# Reading a nanobody interface one substitution at a time

The target is a primase-like DNA-binding domain-containing protein from *Hyphomicrobium*.

Target sequence: MGDKVEELGWQVATFAADRLHPDEYSCVGSSAVWEAYLAWCRERHAVPLAFAVFHNEFEKVAEAVGMKRRQVGAHVNYDGVRVESTVTA

Starting nanobody, numbered straight along the chain: EVQLVESGGGLVQPGGSLRLSCAASGYTFSAYSNGWYRQAPGKGREFVAAISSRGSTIYADSVKGRFTISRDNSKNTVYLQMNSLRAEDTAVYYCAASDGSSPYLAYWGQGTQVTVSS

Predicted structure:
């Protein structure tokens, strides 16, 4: 039947496909990723995941697609990607 | 209702190619993101590739350079071109779709078996 499966990362993977782009000269911080995710959800009238849940699922997606994770103090950066900013009014 | 029907799976030798198709109906195809996941025996479901409604793509590191996801909005179909197949690509491949309206709601096909074996 191909029934719904608990794939909390499914939404996050589709967000990543739409808003994260390879760019060897860029990096993006976890807070910028979170803000882009919230904007992405607003555009779709979607209820976003809680921050901690989103972050956990995003880490799984980042690992799966080979983003280079770098801990910087209390923050996480992802090298080699840029996030497409959605300008909100 | 949303339906996703995968096809194109089969038995292929290492180094071979297959093209999977996912025919979609019951939603506005151009507004959805689509993806492929796979599940090998004894493993959990693994992300393979996704394509956004705008055509941007992202790939699992394990398939980069070998697999290509694409979509044809005129045919409401998502494709996965798989080249240079390896034994570890053996799995059931699932097409998935979501417009992102819910983090817990995704539509899945029933899967198509891909077996890479001598």
């Amino acid at each position: 039947m191909g029934d719904k499966v608990e794939e909390l990362g499914w939404q996050v993977a589709t967000f990543a496909a739409d808003r994260l782009h390879p760019d060897e000269y860029s990096c993006v911080g976890s807070s910028a990723v979170w803000e882009a995710y919230l904007a992405w959800c607003r555009e779709r009238h979607a209820v976003p995941l809680a921050f901690a849940v989103f972050h956990n699922e995003f880490e799984k997606v980042a690992e799966a697609v080979g983003m280079k994770r770098r801990q910087v103090g209390a923050h996480v950066n992802y090298d080699g990607v840029r996030v497409e900013s959605t300008v909100t009014a | 209702e949303v339906q996703l029907v995968e096809s194109g799976g089969g038995l292929v030798q290492p180094g071979g190619s297959l093209r999977l198709s996912c025919a979609a109906s019951g939603y506005t195809f151009s507004a959805y993101s689509n993806g492929w996941y796979r599940q090998a025996p004894g493993k959990g479901r693994e992300f393979v590739a996704a394509i956004s409604s705008r055509g941007s793509t992202i790939y699992a590191d394990s398939v980069k350079g070998r697999f290509t996801i694409s979509r044809d909005n005129s045919k409401n179909t998502v494709y996965l071109q798989m080249n240079s197949l390896r034994a570890e690509d053996t799995a059931v491949y699932y097409c998935a779709a979501s417009d992102g309206s819910s983090p817990y709601l995704a539509y899945w096909g029933q899967g198509t078996q891909v077996t890479v074996s001598s």

Everything below, structures and outcomes alike, comes from a structure prediction model; nobody has measured whether any of these designs binds.

## CDR3 facing W10 and Q11

What happens when S98Y and S101G enter CDR3 together? The mutant is about as good a predicted binder as the starting design, which therefore stays the working design. S98 packs on the target's W10. Y98 keeps that contact and adds Q11, with a hydrogen bond, but the backbone hydrogen bond from the binder's G100 to Q11 disappears. S101 only grazes A46 and V47, and G101 has no lasting contact. Further along CDR3, Y104 and A106 gain backbone hydrogen bonds to E7 and V5, and Y107 packs on K4. The larger tyrosine probably trades one hold on Q11 for another.

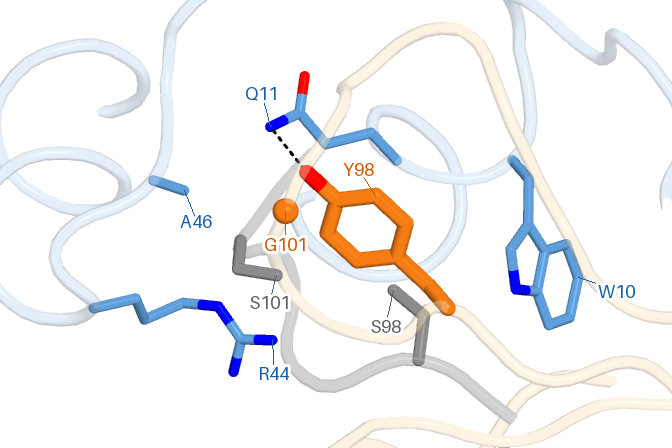
S98Y and S101G near the target's W10, Q11, R44 and A46, with the old side chains gray, the new ones orange and the target blue. Dashes in these pictures mark polar contacts in a single prediction; the text counts only contacts that most of the models share.

## CDR2 beside A17 and D18

Can S56 in CDR2 become valine, S56V? This mutant is a poorer predicted binder, and the working design is unchanged. S56 lies lightly against the target's A17, D18 and H21. With V56 the model no longer settles on a trustworthy placement, so there are no new contacts to read. A likely reason is polarity: serine can hydrogen-bond through its side chain beside D18 and H21, and valine cannot.

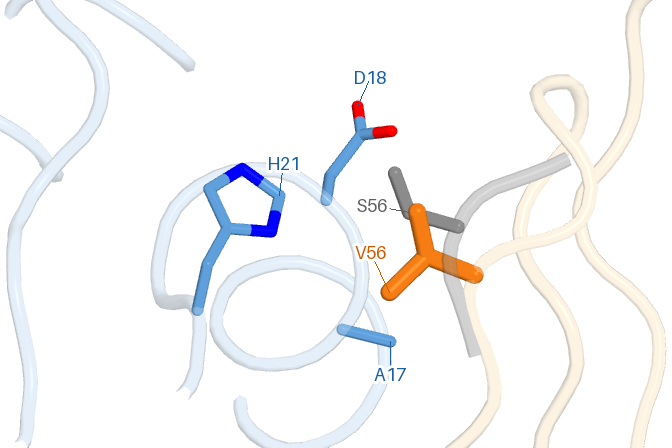
S56V near the target's A17, D18 and H21.

What if two acids arrive at once, G35D in CDR1 and R54D in CDR2? The prediction puts this mutant level with the working design, which is kept. R54 forms a salt bridge with the target's D18 and E84 and a hydrogen bond to the backbone of D18, despite the like charge of R19 nearby. D54 has none of this and merely brushes H55, while position 35 moves from a light touch on W10 to one on F51. The whole binder sits differently, perhaps because an acid at 54 would be repelled by D18 and E84. The contacts do not explain why the new placement ranks as well as the old.

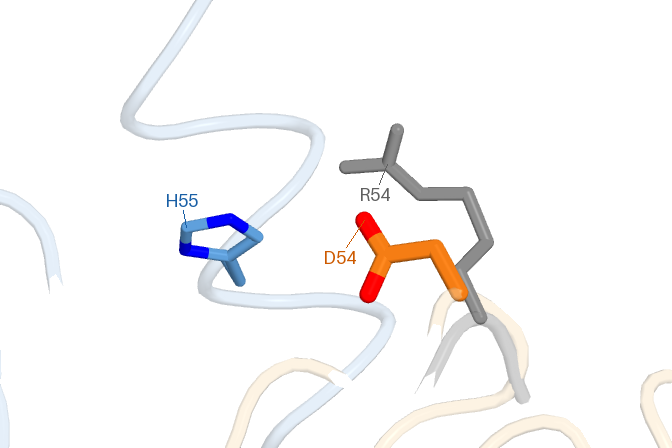
R54D near the target's H55, with the old binder laid onto the new pose.

## Residue 58 and the CDR3 loop

How does the design take I58F in CDR2 with L105P in CDR3? Far worse: it is a much poorer predicted binder, and neither substitution is kept. I58 packs on the target's A16, A17 and V65, whereas L105 has no lasting contact. The mutant has no reliable predicted placement. Phenylalanine may be too bulky for the space I58 fills, but proline arrives at the same time, so the loss cannot be assigned to either.

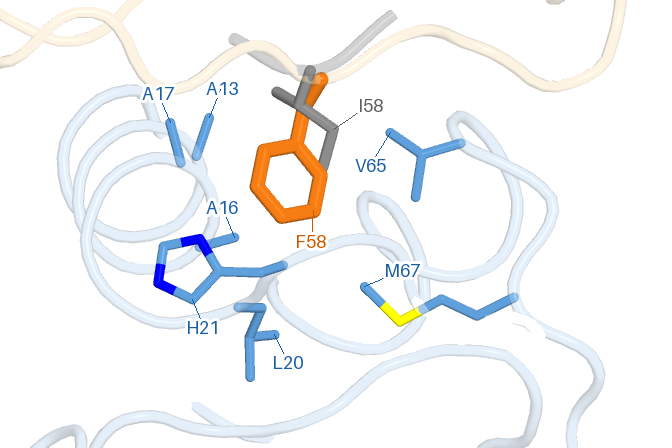
I58F near the target's A13, A16, A17, L20, H21, V65 and M67.

Does CDR3 need its proline, or will P103G do? The mutant is neither better nor worse as a predicted binder, and P103 stays. P103 packs on the target's L49. G103 gives that up, but its backbone hydrogen-bonds to Q11, replacing the bond G100 made. Elsewhere, the binder's R45 gains a salt bridge with E7, and Y107 packs on K4. These gains plausibly offset the lost proline contact.

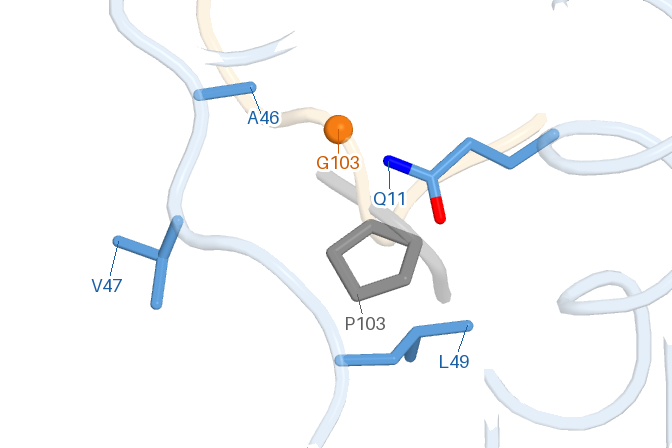
P103G near the target's Q11, A46, V47 and L49.

What do I58L in CDR2 and S102Y in CDR3 do as a pair? Together they make a better predicted binder, and both are carried into the working design. L58 packs on the same three target residues as I58: A16, A17 and V65. Y102 grazes V47 where S102 grazed Q11, and P103 loses L49. Leucine is as greasy as isoleucine, which fits the unchanged contacts, but nothing in them explains the gain or says which substitution brings it.

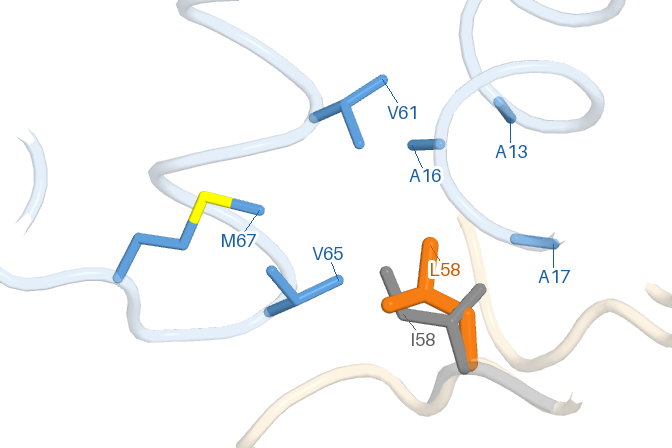
I58L near the target's A13, A16, A17, V61, V65 and M67.

## CDR2 from residue 54 to 59

Is the hydroxyl of Y59 needed, or does Y59F serve as well? The mutant matches the working design as a predicted binder, so Y59 remains. Tyrosine and phenylalanine both just skim the target's V65, and the only other change is that the binder's R45 no longer packs on E6. The hydroxyl probably matters little because the side chain is hardly involved.

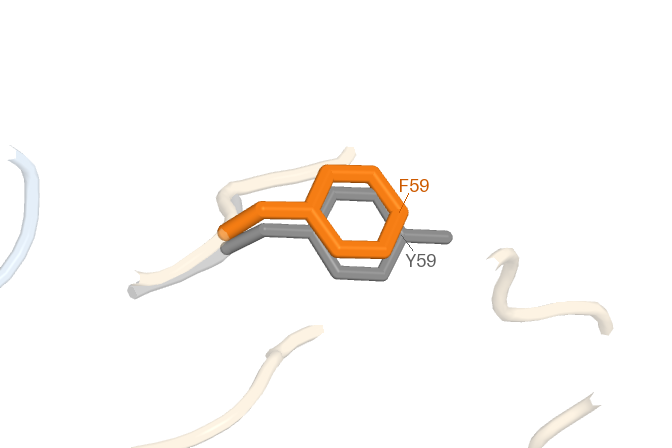
Y59F, with no target residue close enough to be drawn.

What follows from three substitutions at once, R54I and L58Y in CDR2 with Y102M in CDR3? A much poorer predicted binder, and all three are dropped. In the working design R54 pairs with D18 and E84 and also packs on V87, L58 sits against A16, A17 and V65, and Y102 has only a slight touch on V47. The mutant's placement is too uncertain to read. Isoleucine carries no charge to answer the two acids, which may contribute, but the three effects cannot be separated here.

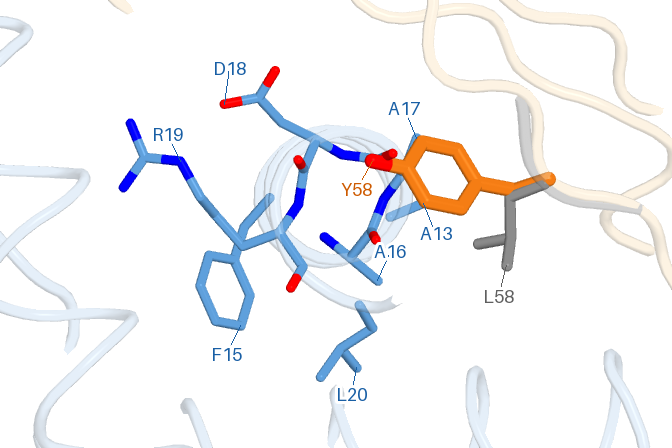
L58Y near the target's A13, F15, A16, A17, D18, R19 and L20, with the mutant laid onto the earlier design's pose.

## CDR1 under W10

Does G35E in CDR1, joined by T57N in CDR2, find useful partners? The pair gives a poorer predicted binder, and the working design stands. G35 hardly meets the target's W10, while E35 packs on it and hydrogen-bonds to T14. Position 57 skims A17 either way. The binder's W108 gains W10, but A50 and S98 lose it, and R45 loses E6. The larger, charged side chain may disturb the neighbors that share W10, though T57N comes along and may also play a part.

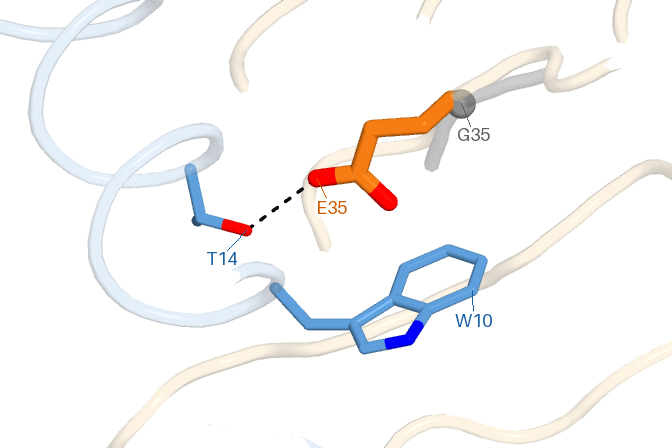
G35E near the target's W10 and T14.

And the pair N34S in CDR1 and L105N in CDR3? This mutant is a better predicted binder, and both substitutions join the working design. The contacts offer little to explain it. N34 and S34 both touch the target's W10 only lightly, and L105 gives up a faint contact with E7 when it becomes N105. Neither substitution can be credited alone.

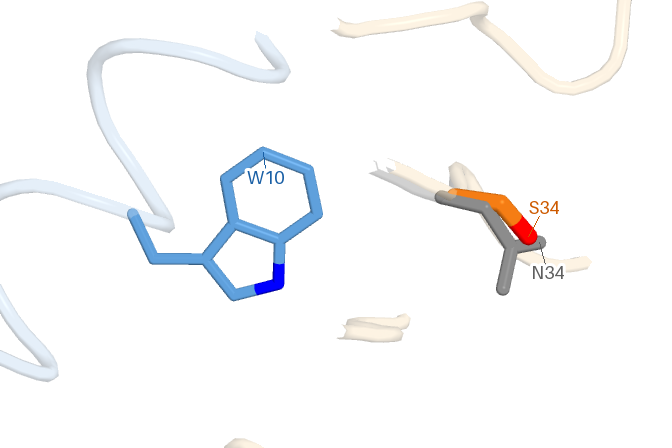
N34S near the target's W10.

## CDR3 from residue 96 to 103

Does P103G behave differently in this new background? Again the mutant is on a par with the working design as a predicted binder, and P103 is retained. Here P103 has no steady partner, and G103 only grazes the target's Q11. S98 stops packing on W10. With so little resting on the proline's side chain, its removal would be expected to cost little.

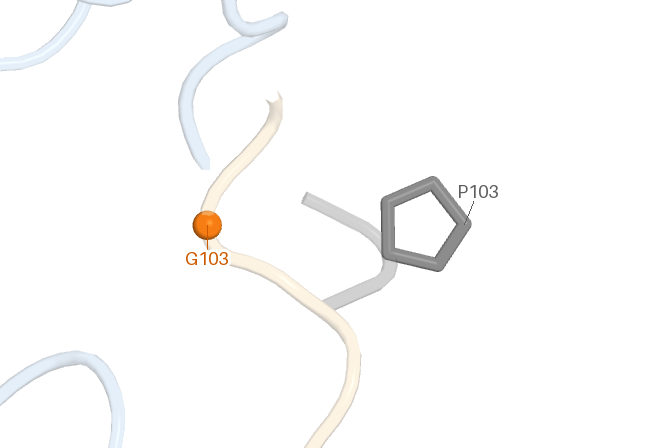
P103G with the old binder laid onto the new pose, no target residue being close enough to be drawn.

What does a bigger side chain do at the base of CDR3, as in A96I? On its own, this substitution gives a better predicted binder, and I96 enters the working design. A96 and I96 both pack on the target's W10. Around them, S98 exchanges its packing on W10 for a hydrogen bond, and A97 loses a backbone hydrogen bond to the same residue. Isoleucine probably offers the broad, greasy tryptophan more surface than alanine can.

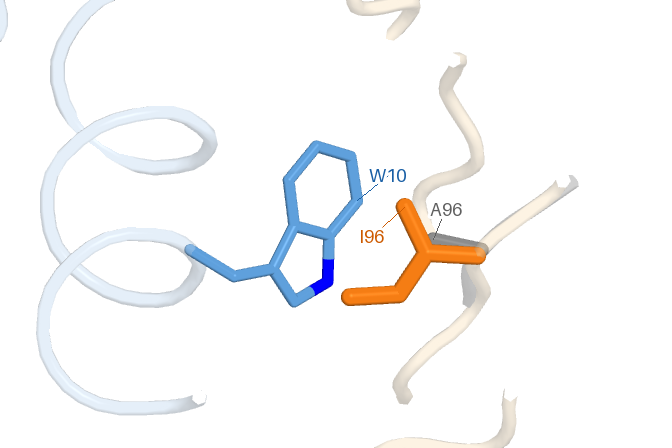
A96I near the target's W10.

## Residue 58 and the end of CDR3

What does L58Y do by itself? It makes a much poorer predicted binder, and L58 stays. The leucine's contacts with the target's A16, A17 and V65 give way to a placement the model cannot pin down. Tyrosine is larger and carries a polar hydroxyl, which probably suits these small, greasy neighbors badly. The result also shows that L58Y alone is enough for a large loss, with no help from changes at 54 or 102.

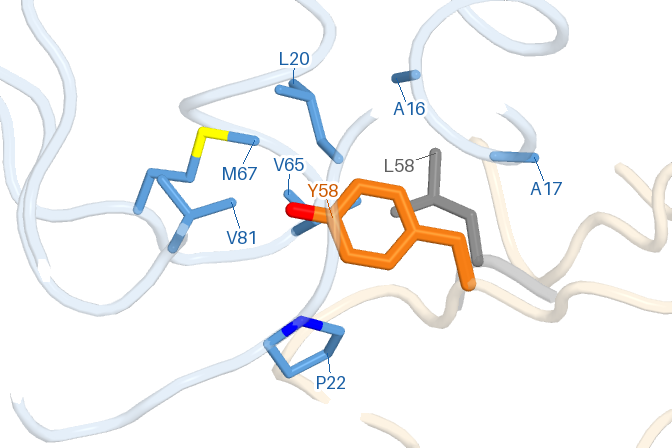
L58Y near the target's A16, A17, L20, P22, V65, M67 and V81.

Can the end of CDR3 take Y104H and A106G together? Not without cost: the mutant is a poorer predicted binder, and neither is adopted. Y104 lightly touches the target's K4, and A106 packs on E7; H104 and G106 hold neither. S98 also loses its hydrogen bond to W10. Glycine has no side chain to pack with, which may explain part of the loss, but the two substitutions are not tested apart.

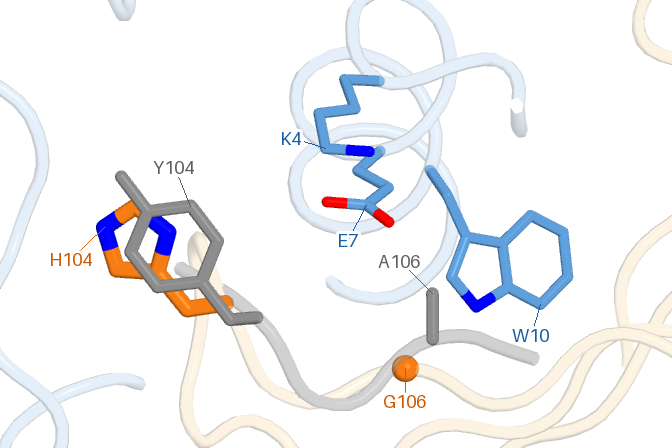
A106G and Y104H near the target's K4, E7 and W10.

Is Y59F still neutral now that I96 is in place? Yes, as a predicted binder the mutant equals the working design, and Y59 is kept. Both side chains skim the target's V65 and nothing else shifts, so the hydroxyl again seems to matter little.

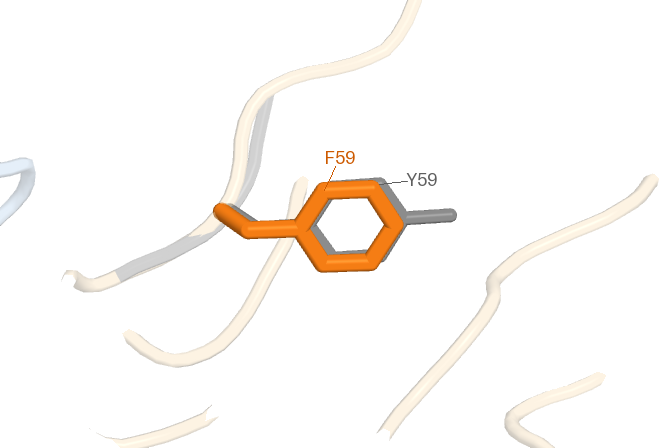
Y59F, with no target residue close enough to be drawn.

What if residue 58 becomes aromatic while CDR3 turns greasier, through L58F and Y104L? The mutant is a much poorer predicted binder, and both substitutions are rejected. Yet the contacts look richer: F58 keeps the target's A16, A17 and V65 and adds M67, while L104 packs on E7 and W10. They do not explain the drop. The bulk of phenylalanine is a reasonable suspect, unproven because Y104L comes with it.

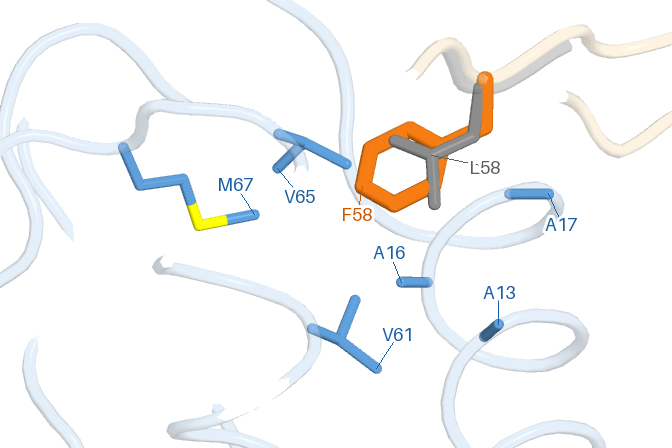
L58F near the target's A13, A16, A17, V61, V65 and M67.

Can position 59 shrink all the way to serine, Y59S? The mutant holds level as a predicted binder, and Y59 remains in the working design. S59 skims V65 just as tyrosine does, so neither size nor an aromatic ring seems important here.

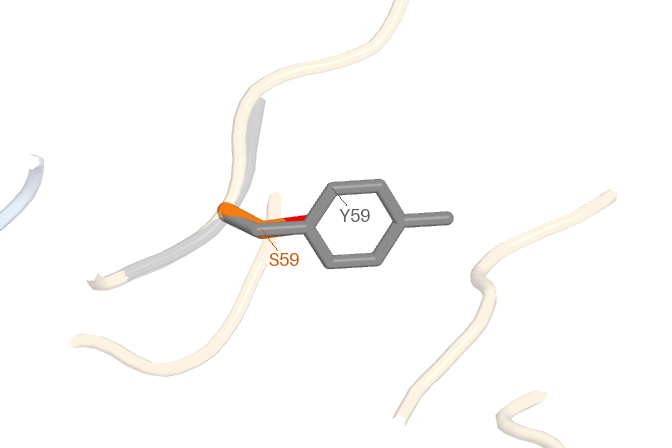
Y59S, with no target residue close enough to be drawn.

What happens when Y59F in CDR2 is combined with N105L and Y107V in CDR3? The mutant is a better predicted binder, and all three substitutions are carried forward. F59 still only skims V65. N105 and Y107 have no steady contacts, but L105 packs on the target's K4, and V107 on G2 and K4. P103 now packs on Q11, W40 and A46. The greasy side chains probably pack against the carbon chain of K4. Y59F is neutral when tried alone, so the gain more likely lies in CDR3, though L105 and V107 are not separated.

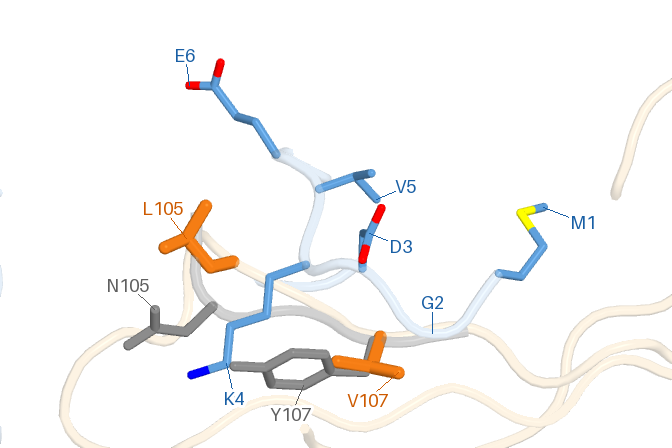
Y107V and N105L near the target's M1, G2, D3, K4, V5 and E6.

## The finished interface

This mutant is the best of the series, and a far better predicted binder than the starting design. It differs from the start by N34S, I58L, Y59F, A96I, S102Y and Y107V; position 105 is leucine again.

Final sequence: EVQLVESGGGLVQPGGSLRLSCAASGYTFSAYSSGWYRQAPGKGREFVAAISSRGSTLFADSVKGRFTISRDNSKNTVYLQMNSLRAEDTAVYYCIASDGSYPYLAVWGQGTQVTVSS

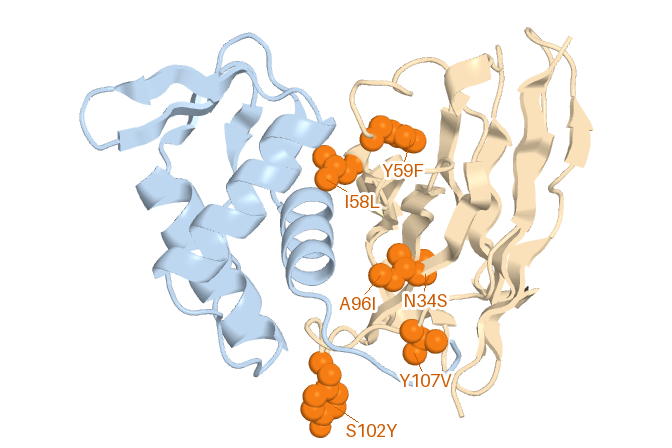
The whole final complex, with the target pale blue, the binder pale orange and the side chains that differ from the start as orange spheres.

## What this target wants from a binder

The predictions favor a medium-sized, greasy, non-aromatic side chain at 58, against A16, A17 and V65. Leucine and isoleucine both serve; tyrosine alone is very costly, and phenylalanine fails in both of its pairings. They also favor a greasy residue at 96 against W10, where isoleucine beats alanine in a clean test.

Position 56 is better as serine than valine. An arginine at 54 answers the acids D18 and E84, but its value is never tested alone: aspartate comes with a different pose and no loss in rank, and isoleucine fails only in company. At 35, glycine looks safer than glutamate, with the same caution.

In CDR3, leucine at 105 and valine at 107 suit K4 as a set, although asparagine at 105 also appears in an improved pair. Keeping Y104 and A106 is prudent, since the changes there lose ground, always in pairs. Position 59 is forgiving, and 103 accepts glycine in two earlier backgrounds, before P103 gains its final contacts. Above all, a longer list of contacts is no guarantee of a better predicted binder.